Engineer: A lone tryptophan sits among glutamates and nonpolar side chains on a helix of our target, bacterial Fumarase D. The binder is an antibody Fv, numbered sequentially along each chain.

Target: MISERVSDAYVYGEICQAIGRAAVLLCKSGEPVTKEAIQVMLEIYWEQQNDDFMNVIYEKAINALD

Starting design: VH: EVHLVESGGGLVQPGRSLRLSCAASGFTISRSSLHWVRQAPGKGLEWVSDIRGGLKRIGYADSVKGRFTVSRDNAKNSLYLQMNSLRGEDTAIYYCAKIKAFVNIEFSFFGGVWGQGTTVTVSS VL: DIQMTQSPILLSASVGDRVTITCRASQSIDHHLNWYQQRTNGSPRLLIYAASILQSGVPSRFSGSGSGTDFTLTINSLQPDDEADYYCQQSEIIKGWTFGAGTRLEIK

Backbone model:
């Protein structure tokens, strides 16, 4: 039987993608890529987001980098 | 329309406590970064504290660390500043603000909103 | 900590003049600088963010320039309502939120 952890893996994948996207944008902007800078980018996404699922992802991503 | 309204200022003796409130309207504070900024009589603006990313990211100016505590109540859409062990140098107008912050050319925090301020006077 | 040095402290000018206020950071803050106006008995009002981007609702006679450590606020064609204190603020989020000491602009 296939693992019953698909929903956890999906959430983890979304967290990693959010972090990765923030890091790429920092690189392209010439900004330092640090834990703190990524967290700030995620806070901006979180503020702009009006999707309950993605709001959870951004909050979890910020906390994962603590 | 976005508004921030401070309240709770007053005259207090040194060593006492006071709690300031900031009611937000027109946006939800649960996901927002908010700031306390003060201005002593005849002086410039001084950043005091921020709260970011819900309640998990809190910063304080060195001059208030250990004495001031910022918090928010998402149900009331309000930000608070608990000020303990007040000193004469804490006398100021206290503003609640959503400071505009630029991270890169494509992304910035929504911001540029200030309340009217509430006055705290710490005097013997 | 980043220190922000404004000059001049006091500026006196006439309606219609072009004036310049400068701000210098003690270390590079790239483009992370805000400019504020504060009229007597008023709250601070954001004019410019990211060194050069005009805040919505601010007249186009206000402009900002600079990057790194040296920044300039320019007001073209002064109006009577421009009489105020002006502040720069370092807004590089992870380096704090330091304000300059301010510049008082008086209109003759």
């Amino acid at each position: 039987m296939i693992s019953e952890r698909v929903s956890d893996a999906y959430v983890y994948g979304e967290i990693c993608q959010a972090i990765g996207r923030a890091a790429v944008l920092l690189c392209k902007s010439g900004e330092p890529v640090t834990k703190e800078a990524i967290q700030v980018m995620l806070e901006i996404y979180w503020e702009q987001q009006n999707d309950d699922f993605m709001n959870v992802i951004y909050e979890k991503a910020i906390n994962a980098l603590d | 329309e976005v508004h921030l309204v401070e309240s709770g200022g007053g005259l207090v003796q040194p060593g006492r406590s006071l709690r300031l409130s900031c009611a937000a309207s027109g946006f939800t504070i649960s996901r927002s970064s908010l700031h306390w900024v003060r201005q002593a009589p005849g002086k410039g603006l001084e950043w005091v504290s921020d709260i970011r990313g819900g309640l998990k990211r809190i910063g304080y100016a060195d001059s208030v660390k250990g004495r001031f505590t910022v918090s928010r109540d998402n149900a009331k859409n309000s930000l608070y500043l608990q000020m303990n062990s007040l000193r004469g140098e804490d006398t100021a107008i206290y503003y609640c603000a959503k400071i505009k912050a630029f991270v890169n050319i494509e992304f910035s925090f929504f911001g540029g909103v200030w309340g009217q301020g509430t006055t705290v006077t710490v005097s013997s | 900590d980043i220190q922000m040095t404004q000059s001049p402290i006091l500026l006196s000018a006439s309606v219609g003049d072009r004036v310049t206020i400068t701000c210098r950071a003690s270390q590079s803050i790239d483009h992370h600088l805000n400019w504020y106006q504060q009229r007597t008995n008023g709250s601070p009002r954001l004019l410019i963010y990211a060194a050069s981007i005009l805040q919505s609702g601010v007249p186009s006679r206000f402009s900002g320039s600079g990057s790194g450590t040296d920044f300039t606020l320019t007001i073209n064609s002064l109006q009577p309502d421009d009489e105020a204190d002006y502040y720069c603020q370092q807004s590089e989020i992870i380096k704090g939120w330091t304000f300059g000491a301010g510049t008082r602009l008086e209109i003759k």

Analyst: Every structure and binding effect discussed here is predicted, and none is measured. Binder residues carry VH or VL, while unprefixed residues belong to the target. Each candidate is compared with the parent, the best design so far.

Engineer: What does VH R31->V do in CDR-H1?

Analyst: Its predicted effect is negative, so the starting design remains the parent. A long, positively charged side chain becomes short and nonpolar. Neither version has a reliable placement on the target, so contacts cannot explain the difference.

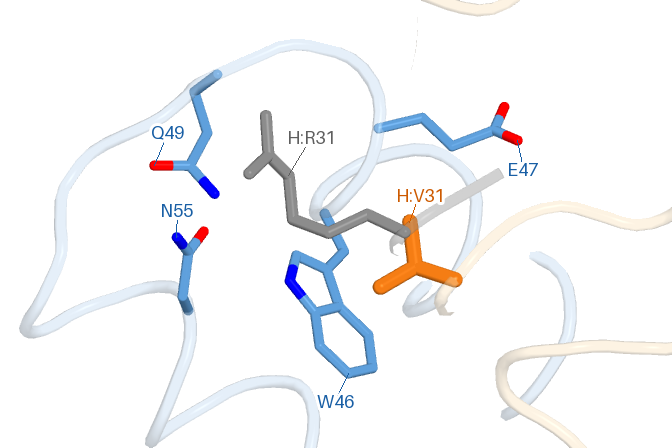
VH R31->V near target W46, E47 and Q49, with the old side chain gray, the new one orange and target residues blue. Throughout, dashed lines are the polar contacts of just the one model drawn; the description keeps to bonds found in a majority of the models.

Engineer: And VH F107->V, in CDR-H3?

Analyst: The modelled interface improves, and this candidate becomes the parent. The previously uncertain placement is now defined, with the valine against M41, I44 and Y45. A compact hydrophobic side chain may fit this helical surface more easily than a phenyl ring.

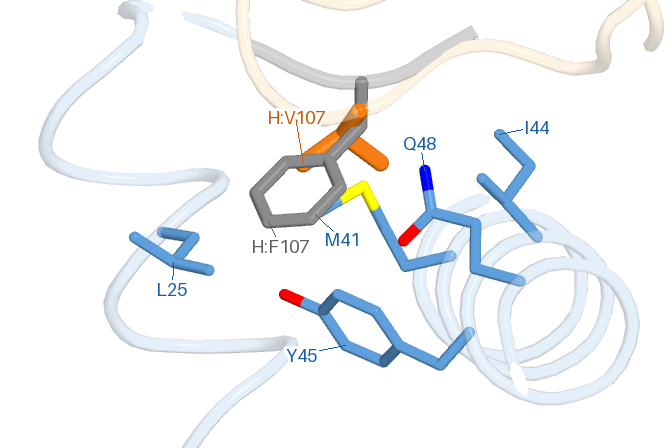
VH F107->V with target L25, M41, I44 and Y45.

Engineer: What about VH V107->D at the same position?

Analyst: The predicted effect is strongly negative, and valine stays. Its contacts with M41, I44 and Y45 give way to an uncertain pose. Aspartate would probably have to shed water against that largely nonpolar patch, with no opposite charge to compensate.

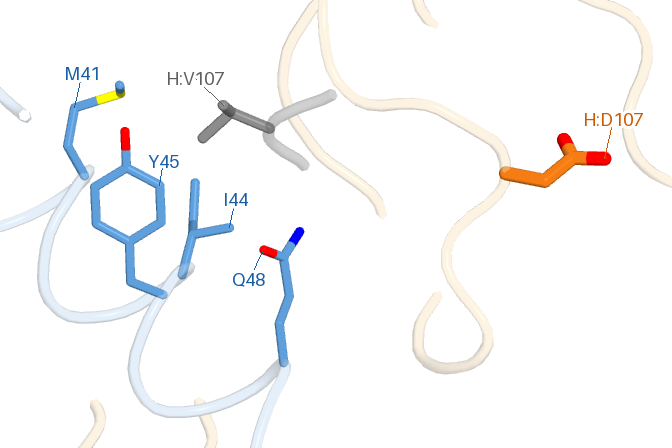
VH V107->D laid onto the parent's pose, beside target M41, I44 and Y45.

Engineer: How does VH G54->P fare in CDR-H2?

Analyst: The modelled interface deteriorates, so the parent is retained. Glycine only grazes W46, and with proline the binder cannot be placed reliably. Proline restricts the backbone, which may be awkward for the loop in this particular parent.

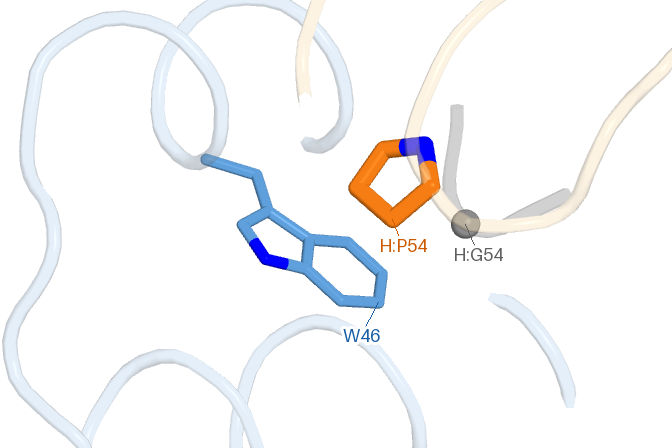
VH G54->P beside target W46.

Engineer: In CDR-L3, what comes of VL I94->Y?

Analyst: The predicted effect is about neutral, and the edit is not kept. Isoleucine rests against E36. Tyrosine also reaches A37 and V40, while VH F109 gains contact with V40. Covering more surface brings no evident benefit here.

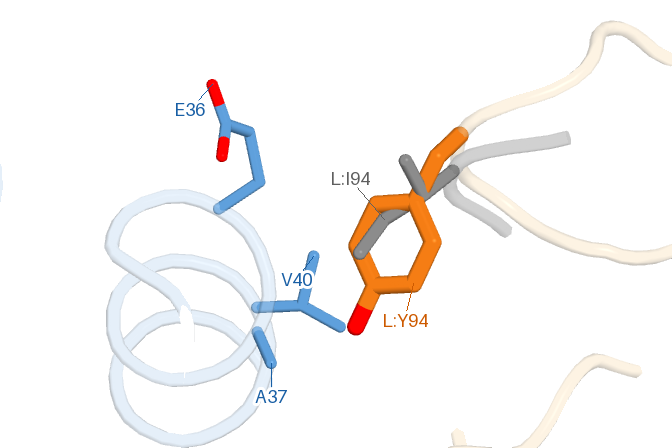
VL I94->Y with target E36, A37 and V40.

Engineer: Back in CDR-H1, what does VH R31->L do?

Analyst: The modelled interface deteriorates sharply, and arginine stays. In the parent it hydrogen-bonds to the backbone of W46 and Q49 and lies against W46 and N50. Leucine's side chain cannot donate hydrogen bonds, a plausible reason why this candidate has no dependable pose.

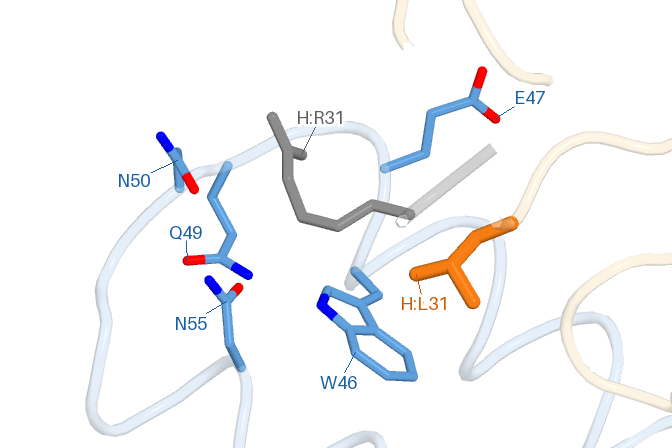
VH R31->L near target W46, Q49 and N50.

Engineer: Suppose VH N104->D and VH F110->A in CDR-H3 come together with VL I94->L?

Analyst: Their predicted effect is negative, and none is carried forward. In the parent, VH N104 brushes S29, VH F110 contacts E47 and hydrogen-bonds to it through its own backbone, and VL I94 meets E36. The candidate's placement is uncertain. Removing the aromatic ring could weaken the loop's support, but no single edit can be blamed.

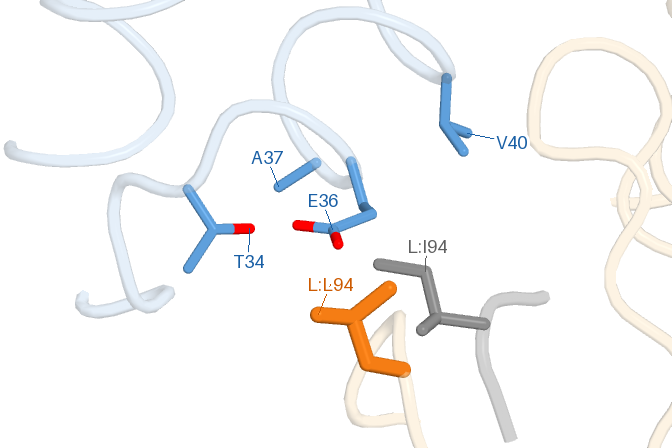
VL I94->L with target E36, A37 and V40.

Engineer: How about VH G53->P in CDR-H2, VL D30->R in CDR-L1 and VL I93->L in CDR-L3?

Analyst: The predicted effect is positive, and all three enter the parent. VL D30 holds a negative charge near E31, whereas arginine forms a salt bridge with it and hydrogen-bonds to the G30 backbone. VH P53 lies against E43 and W46, where glycine has no steady contact, and VL L93 preserves the contact with V40. Elsewhere, VL H32 gains a hydrogen bond to E31, and VH R31 loses its bond to the W46 backbone. Turning repulsion into attraction is a reasonable explanation, although that edit is not isolated.

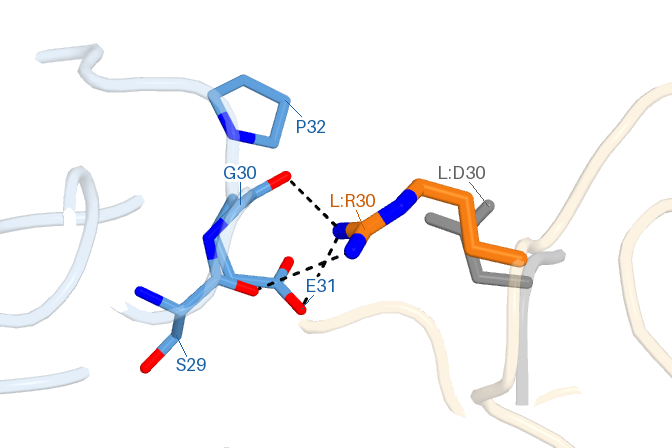
VL D30->R beside target S29, G30 and E31.

Engineer: What follows from VH K98->G, at the base of CDR-H3?

Analyst: A large negative effect is predicted, so lysine is retained. It forms a salt bridge with E47, and without it the pose becomes unreliable. Glycine removes that charge pairing and may also loosen the loop.

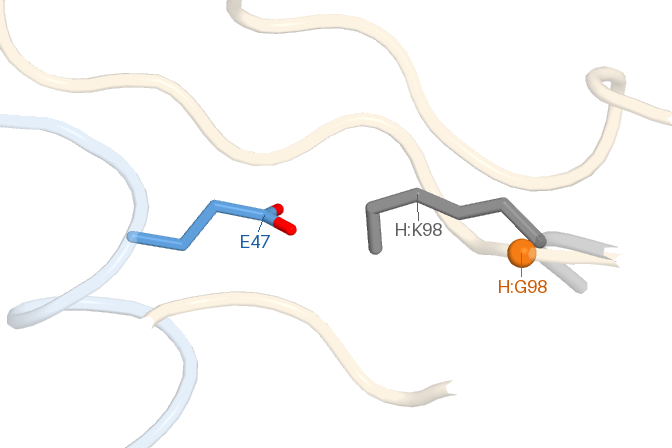
VH K98->G laid onto the parent's pose, near target E47.

Engineer: And VL I94->V?

Analyst: The modelled interface improves, and valine is carried forward. It contacts both E36 and A37, where isoleucine meets only E36. Tyrosine also reaches A37 without benefit, so that contact alone is no explanation. The smaller branched side chain may simply sit more comfortably against the helix.

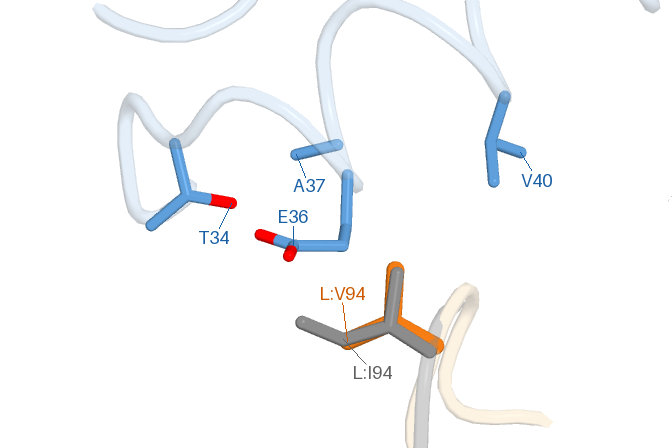
VL I94->V with target E36, A37 and V40.

Engineer: What happens with VH G54->P, VH E106->D and VH F109->L, spanning CDR-H2 and CDR-H3?

Analyst: Together they have a positive predicted effect, giving a new parent. Where glycine skims W46, proline nestles against W46, E59 and I62. VH D106 keeps the backbone hydrogen bond to Q48, and VH L109 contacts I44 and E47 in place of phenylalanine's V40, E43 and I44.

Around them, VH S33 gains hydrogen bonding to E47, and VH L55 reaches I62. VH R31 loses a bond to the E47 backbone, VH P53 leaves E43, and VH R57 leaves Q39. The same proline is unfavorable alone in an earlier parent, so its value seems to depend on context, perhaps on the neighboring VH P53. The other edits could also account for the gain.

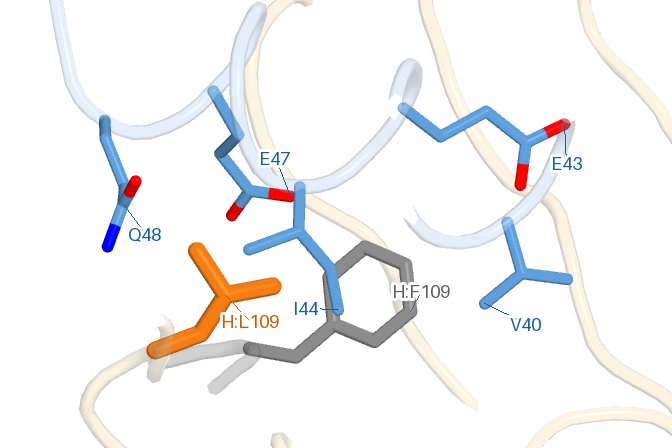
VH F109->L among target V40, E43, I44 and E47.

Engineer: What does VH I99->R do in CDR-H3?

Analyst: With arginine the modelled interface improves, and the edit joins the parent. Isoleucine has no consistent target contact, while arginine takes over the E47 salt bridge from VH K98. VH A101 gains contact with I44, though the VH R57 bridge to E43 and the VH D106 backbone bond to Q48 disappear. Arginine may reach E47 with better geometry from this position.

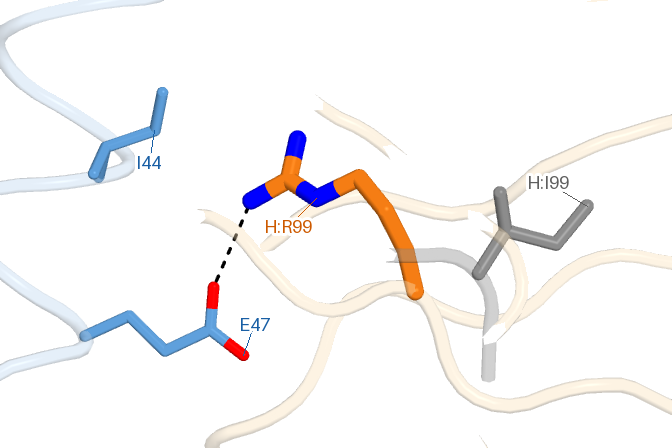
VH I99->R with target I44 and E47.

Engineer: And VH S30->V, in CDR-H1?

Analyst: The modelled interface is essentially unchanged, so serine stays. Both side chains only skim W46, which suggests that this position is too peripheral for added hydrophobicity to matter.

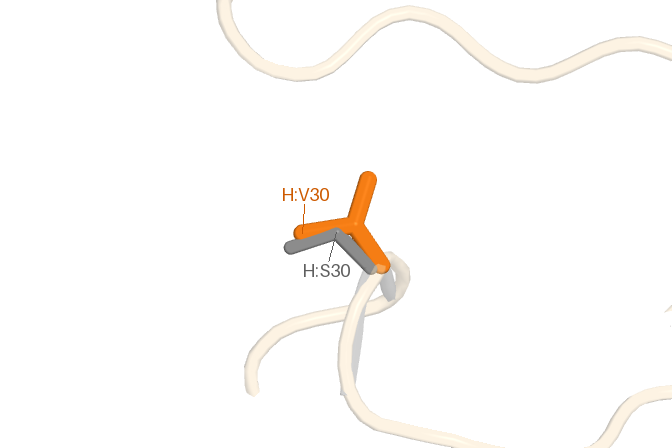
VH S30->V, with no target residue close enough to be drawn.

Engineer: How does VH I105->D fare in CDR-H3?

Analyst: Its predicted effect is roughly neutral, and the parent stands. Isoleucine lightly touches L25 and S29, and aspartate does the same while also brushing K28. VH D106 gains contact with S29, and VL E92 no longer sits near the like charge of E31. Unlike VH position 107, this spot probably leaves an aspartate exposed to water.

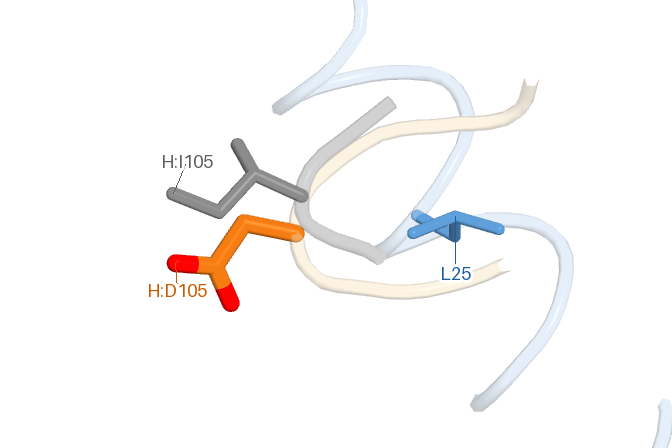
VH I105->D near target L25.

Engineer: What about VH R31->Q and VH S32->T in CDR-H1, with VH P54->S?

Analyst: The modelled interface deteriorates, and all three are dropped. Glutamine keeps the bonds to the W46 and Q49 backbone but loses N50, while threonine makes fuller contact with E47. Serine only grazes E43, I62 and N63, giving up proline's fit against W46, E59 and I62, and VH L55 loses I62 too.

VH P53 regains E43, and the salt bridges change hands: D66 passes from VH R57 to VH K56, and E47 from VH R99 to VH K98. Poorer nonpolar packing around I62 may be the cost, but the edits cannot be separated.

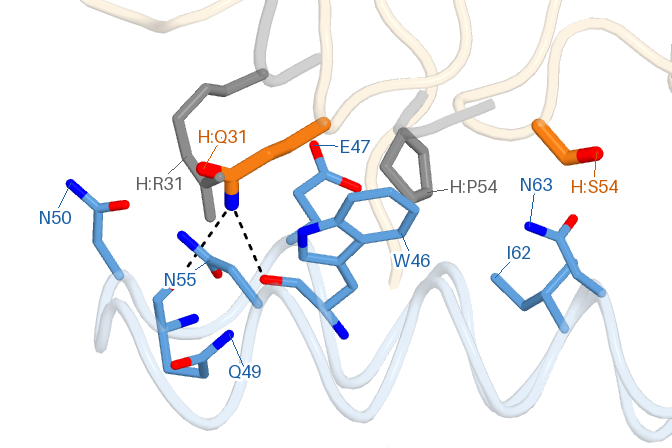
VH R31->Q and VH P54->S with target W46, Q49, N50 and I62.

Engineer: What comes of VL L93->N?

Analyst: The predicted effect is strongly negative, so leucine remains. It lies against E31 and V40, whereas asparagine makes no lasting contact. VL R30 also loses its salt bridge with E31 and picks up S29. Leucine likely both covers the nonpolar V40 and helps hold the neighboring charge pair in place.

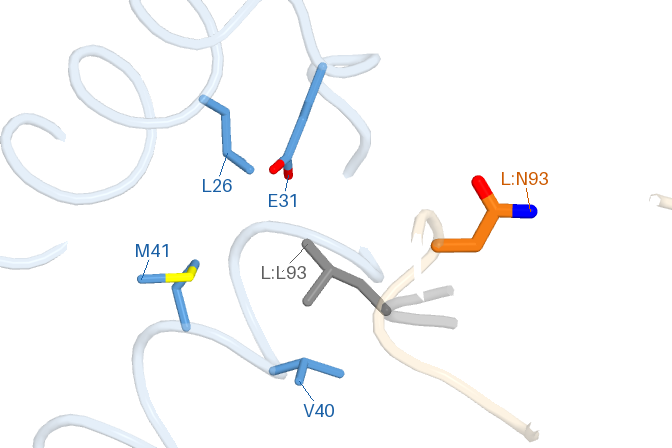
VL L93->N among target L26, E31, V40 and M41.

Engineer: Suppose VH S30->T is combined with VL R30->E and VL V94->L?

Analyst: This candidate's modelled interface deteriorates, leaving the parent in place. Threonine, like serine, hardly reaches W46. Glutamate contacts G30 but forfeits the E31 salt bridge, and leucine keeps E36 while losing A37. VH R57 gains a hydrogen bond to Q39, VL H32 bonds to the S29 backbone, and VL E92 is no longer close to E31. The charge reversal and the extra bulk at VL position 94 may outweigh those gains, though their shares are unknown.

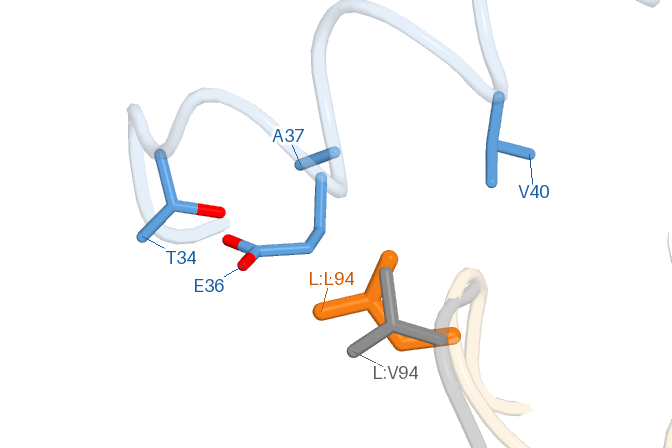
VL V94->L with target E36, A37 and V40.

Engineer: And VH P53->Y with VH R99->W and VL L93->I?

Analyst: The modelled interface deteriorates greatly, and none is kept. In the parent, VH P53 rests on W46, VH R99 pairs with E47, and VL L93 meets E31 and V40. The candidate has no trustworthy placement. Bulky aromatic rings might crowd the site, and tryptophan cannot form the salt bridge, but the cause is unresolved.

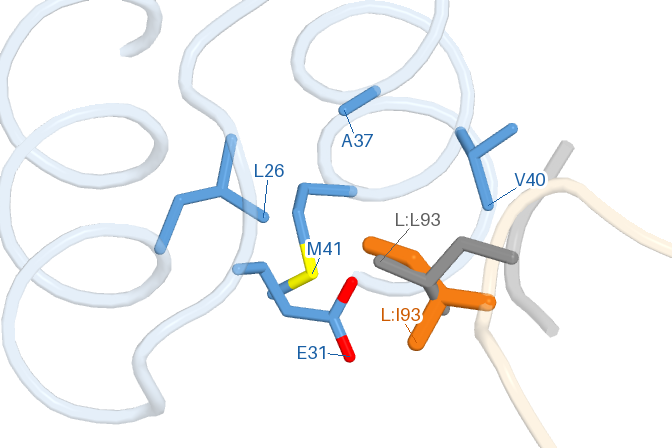
VL L93->I near target E31, A37, V40 and M41.

Engineer: Which design comes out best overall?

Analyst: It is the parent established by VH I99->R, which also carries VH G53->P, VH G54->P, VH E106->D, VH F107->V, VH F109->L, VL D30->R, VL I93->L and VL I94->V. Its predicted interface is well defined and far better than the start's.

Final design: VH: EVHLVESGGGLVQPGRSLRLSCAASGFTISRSSLHWVRQAPGKGLEWVSDIRPPLKRIGYADSVKGRFTVSRDNAKNSLYLQMNSLRGEDTAIYYCAKRKAFVNIDVSLFGGVWGQGTTVTVSS VL: DIQMTQSPILLSASVGDRVTITCRASQSIRHHLNWYQQRTNGSPRLLIYAASILQSGVPSRFSGSGSGTDFTLTINSLQPDDEADYYCQQSELVKGWTFGAGTRLEIK

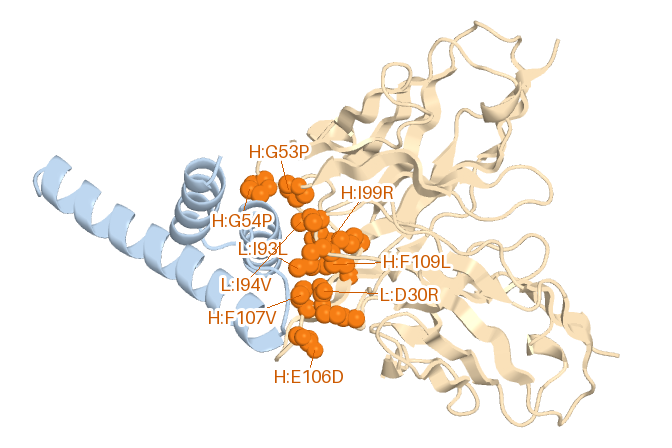
The whole final complex, with the target pale blue, the binder pale orange and side chains that differ from the start as orange spheres.

Engineer: So what does this target want from a binder?

Analyst: The predictions favor modestly sized nonpolar side chains against its helices: VH V107 on L25 and M41, VL L93 on V40, and VL V94 on E36 and A37. Single edits support each of those. VH A101 and VH L109 cover I44, while VH P53, VH P54 and VH L55 together cover W46 and I62, though their individual contributions are less certain.

They also favor positive partners for the acidic residues, with VH R99 at E47, VL R30 at E31 and, judging from contacts alone, VH R52 at E43 and VH R57 at D66. VH R31 supplies a long hydrogen-bond donor for the backbone of W46 and Q49.

The predictions argue against aspartate or a large ring at VH position 107, a polar replacement for VL L93, a nonpolar one for VH R31, glycine at VH position 98 and, more tentatively, an acid at VL position 30, facing E31.